Engineer: The target is the pilus assembly protein PilZ from Bacillaceae: MLNVGDVLILEDIDAKEVKRYKSKIVEIRNEELYIDYPFDEATGKTSFLLNDQKLKAYIVTKEQNVFTFYTSIIGRKKIEIPVIIMSFPGNDSLEKAQRRRYVRVPSIVDVAVHPLFDDFKPFTTTSLDISAGGIAILAPQENDFIIGKTIVLWLVLPFEGETHRYVKTKAHIIRVNSQVVEGKQRVSLEFDGLTPIQRQDLIQFSFDQQLKHRRKGMKN

The starting design is a 91-residue minibinder: MDLEEFFKFVFKDVFASINEIANESDKGKKLKMIAEFREKLKRFKKIALDLLKKEYDEGKMTKEDFEDFKQFIHEYFDVMGERAEIIEVQI

Modelled complex:
Amino acid sequence: MLNVGDVLILEDIDAKEVKRYKSKIVEIRNEELYIDYPFDEATGKTSFLLNDQKLKAYIVTKEQNVFTFYTSIIGRKKIEIPVIIMSFPGNDSLEKAQRRRYVRVPSIVDVAVHPLFDDFKPFTTTSLDISAGGIAILAPQENDFIIGKTIVLWLVLPFEGETHRYVKTKAHIIRVNSQVVEGKQRVSLEFDGLTPIQRQDLIQFSFDQQLKHRRKGMKN
Amino acid sequence: MDLEEFFKFVFKDVFASINEIANESDKGKKLKMIAEFREKLKRFKKIALDLLKKEYDEGKMTKEDFEDFKQFIHEYFDVMGERAEIIEVQI
């Protein structure tokens, strides 16, 4: 989610040479962003942007989440300070549009599960599948997990020939399988607020797992 | 070189590049290194997609595998591009 004060980089997609400008969010409106006058990072000079100029925006939050969208300059306005007005798809639409499909791979990963609000006892389990966007785990039925509940996960990702890599992240439940086997249910979760480093590790792990499954499936 | 061998190289090379950029203290040089890194990511992505297509056309994988690996390639290079943006913002 974008906030006032978040830094943005603007890229002129119609320019023959790559041109990038730095600015910050001053105000968020329904379908508009108000930003500081942008400046060229290499020269430090304030940039003159034209109305209707098409740009690609990259916004980095304090949590190091990156949002990307196409935009255009709508106009200029003076509030307490001079601002540039840009088109904006809205926070909800932006988050929905930035959501990526991530390939799920069957994989057994050690998982430690902790409550966010101290409402259950921490436990360990294993995954059934994993992706860069989510995980399915076995959870005790008595924990009574429900869709929308947020928990904290610690993942142990083994890489061949390396020390293990670890991912700590919040996740929310998106599905609970009603079938109970040996007192446990399959619970599917979506990761919340992964850093790019954490997502890189999950993509690499999932890719390695997919390759292993392909080799096993092609037995000659 | 096949897709698997190429990605083992890419993972190692990209990791090293990001560390070199992060350790560079000169802002002007750091901006240049980031721009060069973005161009390298574009080249690596194209090579990966070409290798994937070749392996599929040669009958070495199912359509499902092809689509899954294609999405992996897009996921990886999108995320590495985001790391470059985070570094640039902090300069």

Where do they meet?

Analyst: The binder's third helix lies along the target helix bearing I203 and F207, passes the target's R100–V103 loop, and reaches target strands around I9 and V60. The other two binder helices add flanking contacts. All structures and binding effects here are computed, not measured.

Engineer: Does the binder's D68→A variant outperform the starting design?

Analyst: Yes, it is predicted to, and the edit is kept. In helix 3, aspartate rests against target V103, whereas alanine only grazes V103 and Q210. Binder D65 also gains contact with target R214. Removing a charge beside a hydrophobic valine may help.

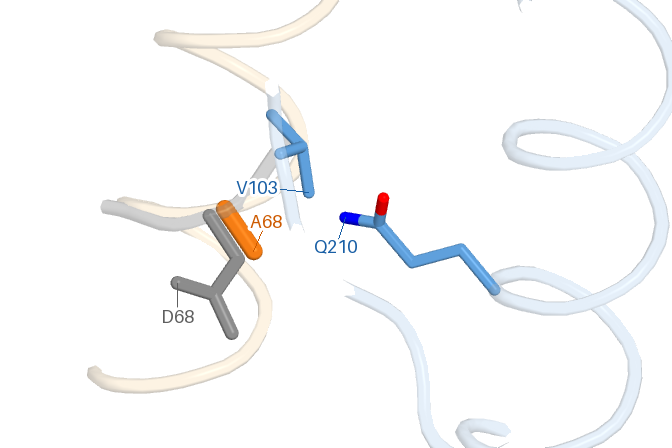
D68→A near target V103 and Q210, with the old side chain gray, the new orange and target residues blue. The close-ups each come from a single predicted structure, whose polar contacts are dashed; the discussion ignores those that don't recur across predictions.

Engineer: Is it correct that V89→Y beats the best design so far?

Analyst: No, it is predicted to do far worse. Near the end of helix 3, valine nestles against target V7, I9 and V60, with a backbone hydrogen bond to target K22. Tyrosine keeps only V60, and contacts shift elsewhere, suggesting that its bulk displaces the binder.

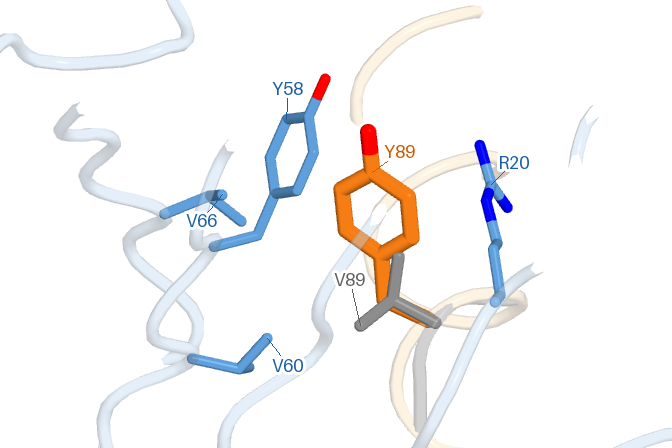
V89→Y near target Y58 and V60, with the old binder laid onto the new pose.

Engineer: Does F15→Q hold the target more tightly?

Analyst: Seemingly not; the modelled grip stays similar. In helix 1, glutamine turns a glancing contact with target Q200 into a hydrogen bond, without evident benefit.

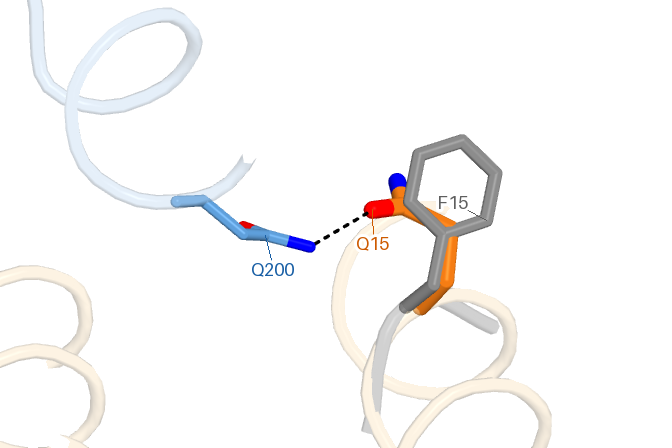
F15→Q beside target Q200.

Engineer: Does V79→F outperform the best design so far?

Analyst: No, they are predicted to perform alike. This helix 3 valine touches target R199 and I203. Phenylalanine adds target P196 and Q200, but binder M80 loses Q200, perhaps cancelling the gain.

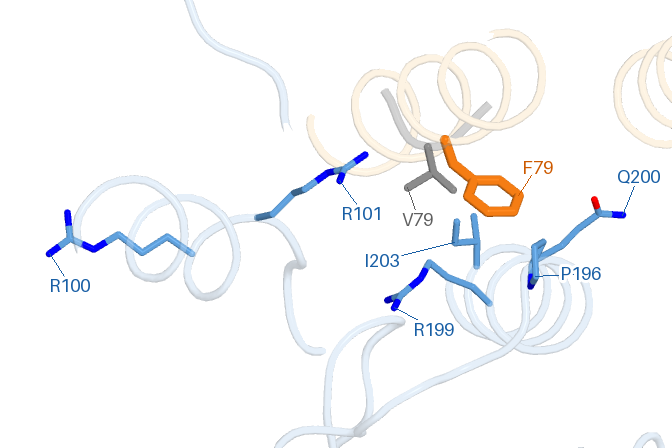
V79→F among target P196, R199, Q200 and I203.

Engineer: Is it fair to say M61→W, V79→Y and I91→D together improve binding?

Analyst: No, predicted binding is worse. Binder loop position 61 still meets target R214, and 79 still meets target R199 and I203, while terminal 91 loses a faint contact with target K22. Binder D65, F69 and M80 also lose contacts. No single edit can be blamed.

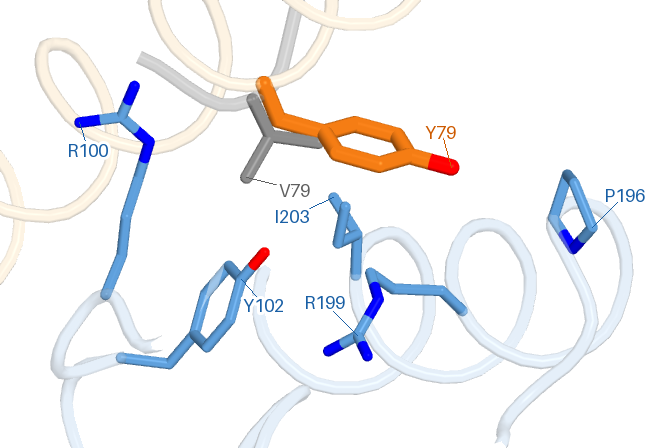
V79→Y near target R199 and I203.

Engineer: Does Y76→E tighten the hold?

Analyst: Seemingly not; the predicted grip loosens greatly, and no reliable bound arrangement emerges. Tyrosine in mid-helix 3 covers target I203, so glutamate probably puts an unpartnered charge against a hydrophobic surface.

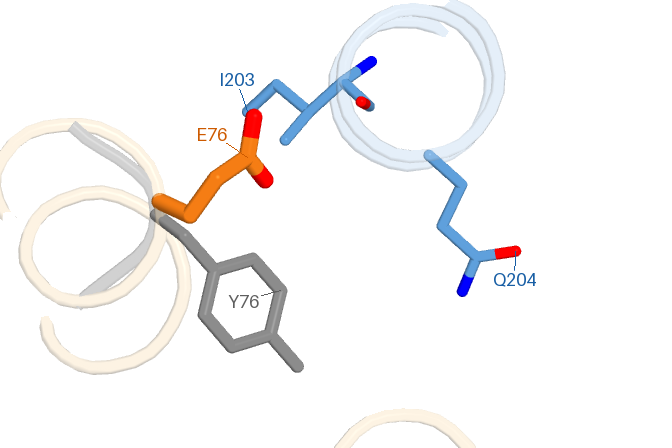
Y76→E near target I203 and Q204, laid onto the earlier design's pose.

Engineer: Does combining F15→V, F69→G and M80→F outperform the best design so far?

Analyst: No, it is predicted to fall far short, and cannot be placed with confidence. Binder F15 and M80 lie by target Q200, while F69 spans target F207, Q210, L211 and R214. Glycine removes that packing and may destabilize helix 3, though its effect is not isolated.

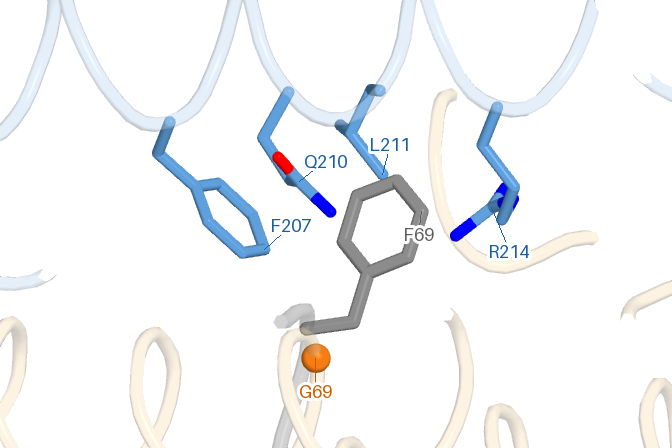
F69→G near target F207, Q210, L211 and R214.

Engineer: Is it correct that F72→L binds better?

Analyst: Correct, in the prediction, and it joins A68 in the best design so far. In helix 3, phenylalanine touches target I203 and F207; leucine meets target V103, S206, F207 and Q210. Binder D65 and A68 also engage Q210. The smaller hydrophobe may fit more snugly, but the starting design's F72 has the same partners as this leucine, so contacts alone do not explain it.

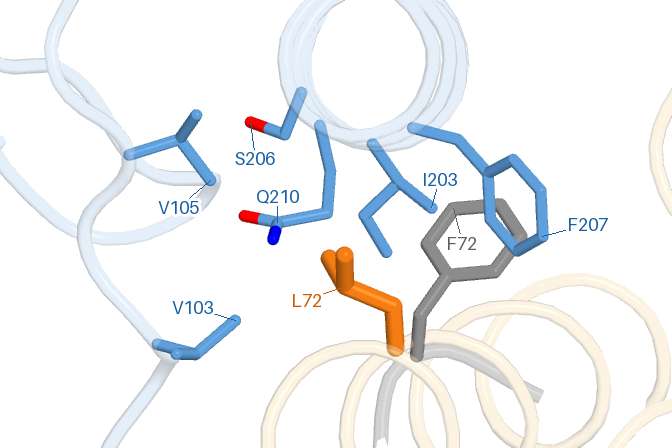
F72→L among target V103, S206, F207 and Q210.

Engineer: Does L31→T with F69→L hold on more tightly?

Analyst: Seemingly not; the computed grip is similar. In helix 2, position 31 loses target E41. Leucine at 69 loses target R214 but keeps F207, Q210 and L211, apparently enough packing.

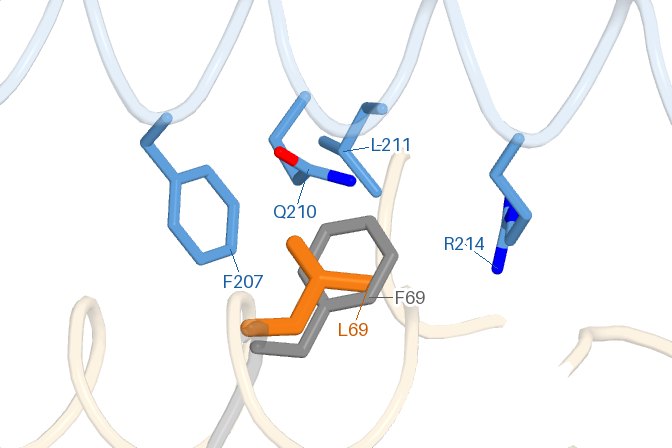
F69→L near target F207, Q210, L211 and R214.

Engineer: Does L31→T alone outperform the best design so far?

Analyst: No, they are expected to perform alike. The contact with target E41 disappears again, so it looks dispensable.

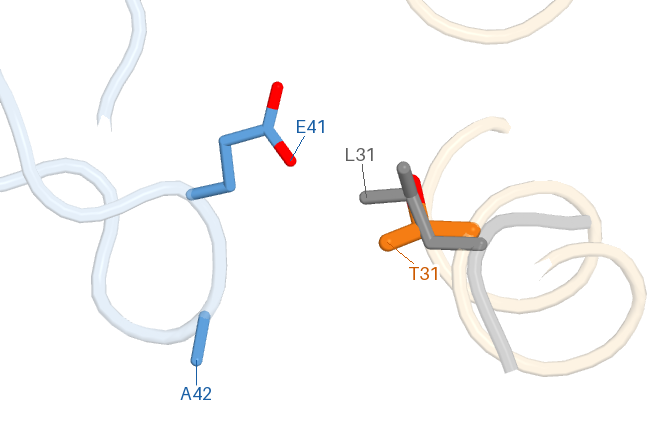
L31→T near target E41 and A42.

Engineer: Is it correct to call V89→A an improvement?

Analyst: No, predicted performance is on par. Alanine loses target I9 but retains V7, V60 and the backbone bond to K22, so a smaller side chain seems tolerated.

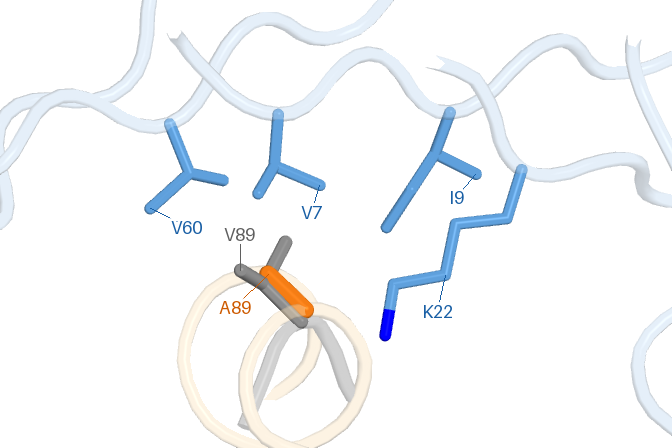
V89→A among target V7, I9, K22 and V60.

Engineer: Do D2→G, F11→Y and E75→D together tighten the grip?

Analyst: Seemingly not; the modelled grip is much the same. Binder position 2 has no lasting contact either way. In helix 1, position 11 keeps target Q204 but loses F207. In helix 3, the shorter acid at 75 keeps target Y102 and trades a hydrogen bond to target V103's backbone for contact with I203.

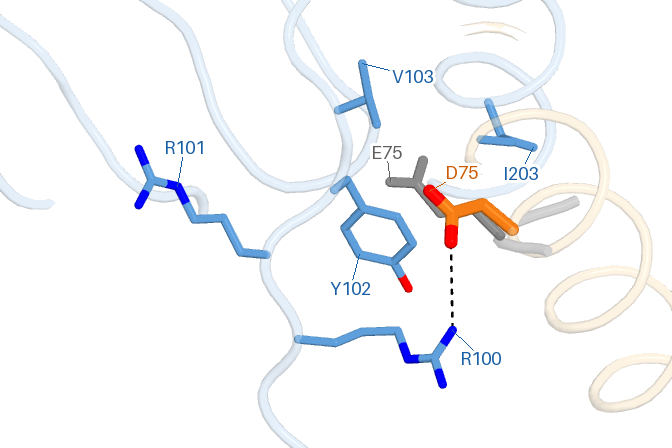
E75→D near target Y102, V103 and I203.

Engineer: Does L31→Y outperform the best design so far?

Analyst: No, their predictions are alike. Tyrosine stays against target E41 and adds a hydrogen bond to target K22, which may merely replace bonds to water.

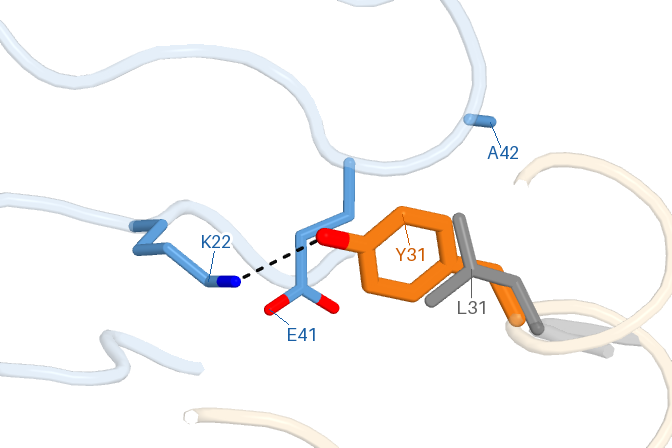
L31→Y near target K22 and E41.

Engineer: Is it correct that M61→W with E75→Y binds better?

Analyst: No, it is predicted to underperform. Tryptophan adds target L211 alongside R214. Tyrosine reaches target R101, A132, R199 and I203 and hydrogen-bonds to R199, but gives up the bond to V103. Binder A68 and F69 lose target Q210 and R214 respectively, so the added bulk may disturb existing packing.

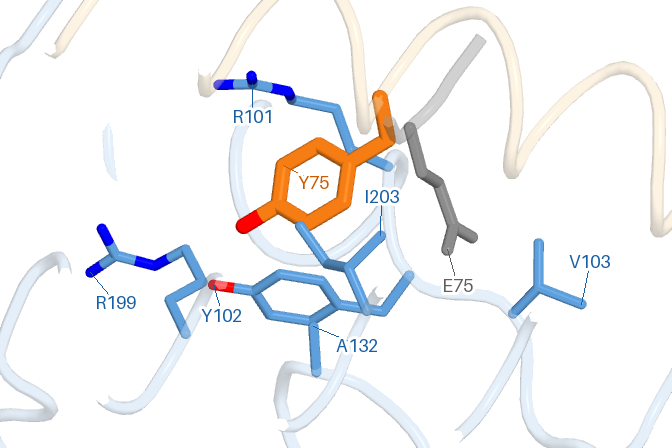
E75→Y among target R101, Y102, A132, R199 and I203.

Engineer: Does V89→F hold on more tightly?

Analyst: Seemingly not; its predicted grip loosens. The ring gains target Y58 and I59 but loses V7 and the backbone bond to K22. Both aromatics lose these two contacts while alanine keeps them, suggesting limited room.

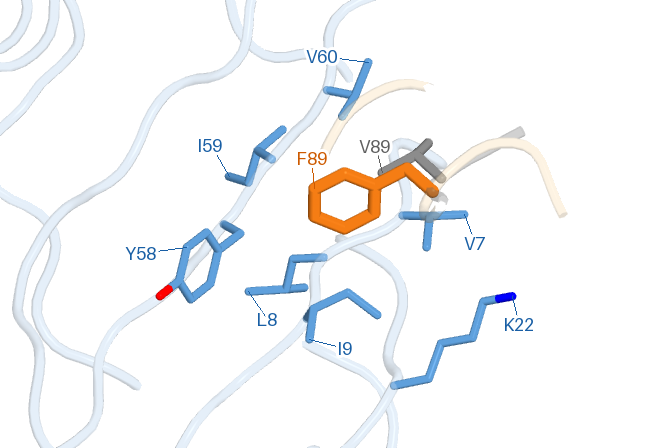
V89→F among target V7, I9, K22, Y58 and V60.

Engineer: Does F7→M with F15→T outperform the best design so far?

Analyst: Yes, it is predicted to, and both helix 1 edits are kept. Methionine preserves contact with target F207, while threonine hydrogen-bonds to target Q200 from a position otherwise idle in this design. Binder E75, Y76 and V79 gain packing too. Glutamine at 15 also bonds to Q200 without benefit, so that bond alone may not explain the gain, and neither edit can take sole credit.

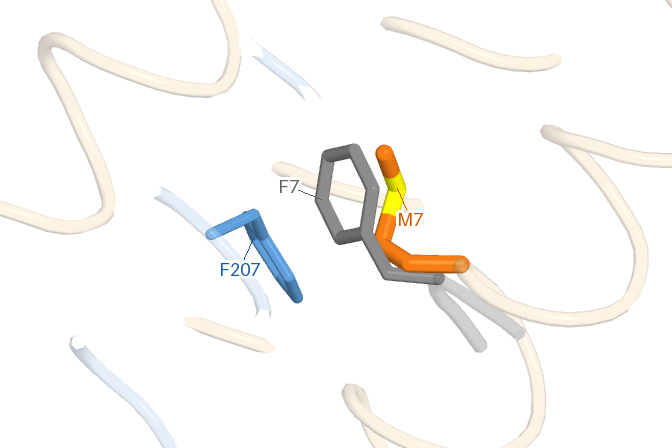
F7→M beside target F207.

Engineer: Is it fair to say K60→I improves binding?

Analyst: No, computed performance is on par. This loop lysine only skims target R214 and M218, and isoleucine skims R214 alone.

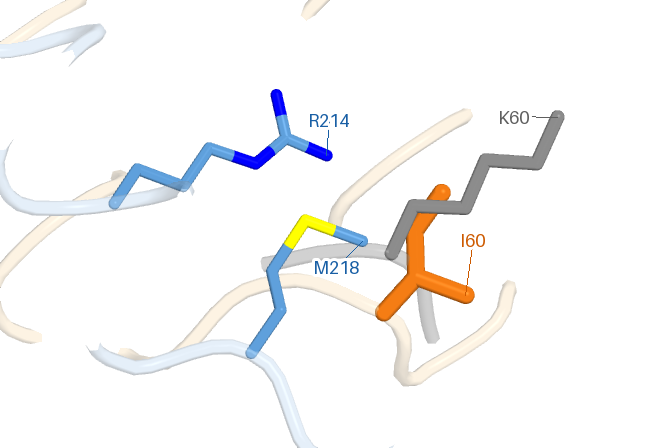
K60→I near target R214 and M218.

Engineer: Do K60→L, E64→D and E85→L together hold the target more tightly?

Analyst: Seemingly yes; the predicted grip tightens, and all three are kept. Binder position 60 stays marginal, and 64 makes no stable contact. At 85 in helix 3, leucine gives up a salt bridge to target R20, keeps target Y58 and V66, and adds target I9 and V60. Covering that hydrophobic patch is the likeliest explanation, though the edit is not isolated.

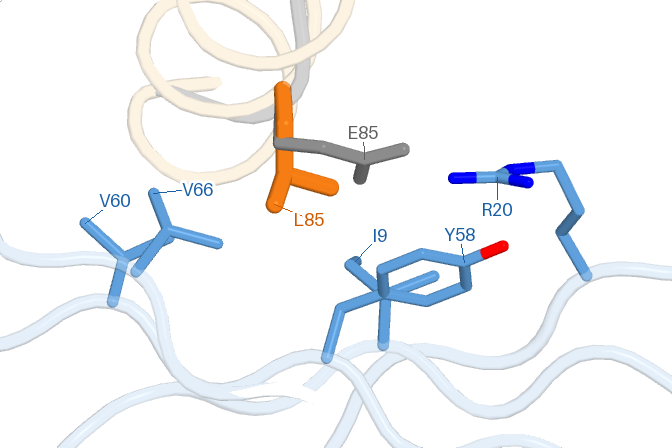
E85→L among target I9, R20, Y58, V60 and V66.

Engineer: Which design is best overall?

Analyst: The one carrying F7→M, F15→T, K60→L, E64→D, D68→A, F72→L and E85→L, predicted to bind far better than the start: MDLEEFMKFVFKDVTASINEIANESDKGKKLKMIAEFREKLKRFKKIALDLLKKEYDEGLMTKDDFEAFKQLIHEYFDVMGERALIIEVQI

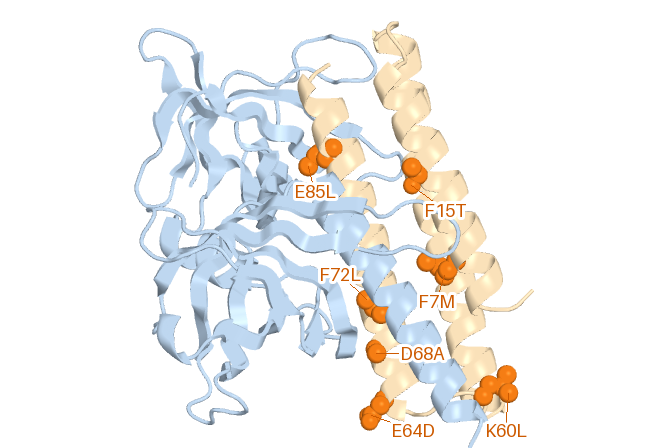
The final complex, with target pale blue, binder pale orange and side chains that differ from the start as orange spheres.

Engineer: What does this target want from a binder?

Analyst: The predictions favor a hydrophobic face on helix 3 against target I203 and F207: phenylalanine or leucine at binder 69, leucine at 72 and tyrosine at 76, with small, uncharged alanine at 68. Against the target's strands, they favor valine or alanine at binder 89, and probably leucine at 85. On helix 1, M7 and T15 are favored as a pair, while 31 and 60 tolerate the changes tried.

They disfavor glutamate at 76, aromatics at 89 and probably glycine at 69, as well as tryptophan at 61 in the combinations with tyrosine at 75 or 79. Fit appears to matter more than added bulk or an extra hydrogen bond.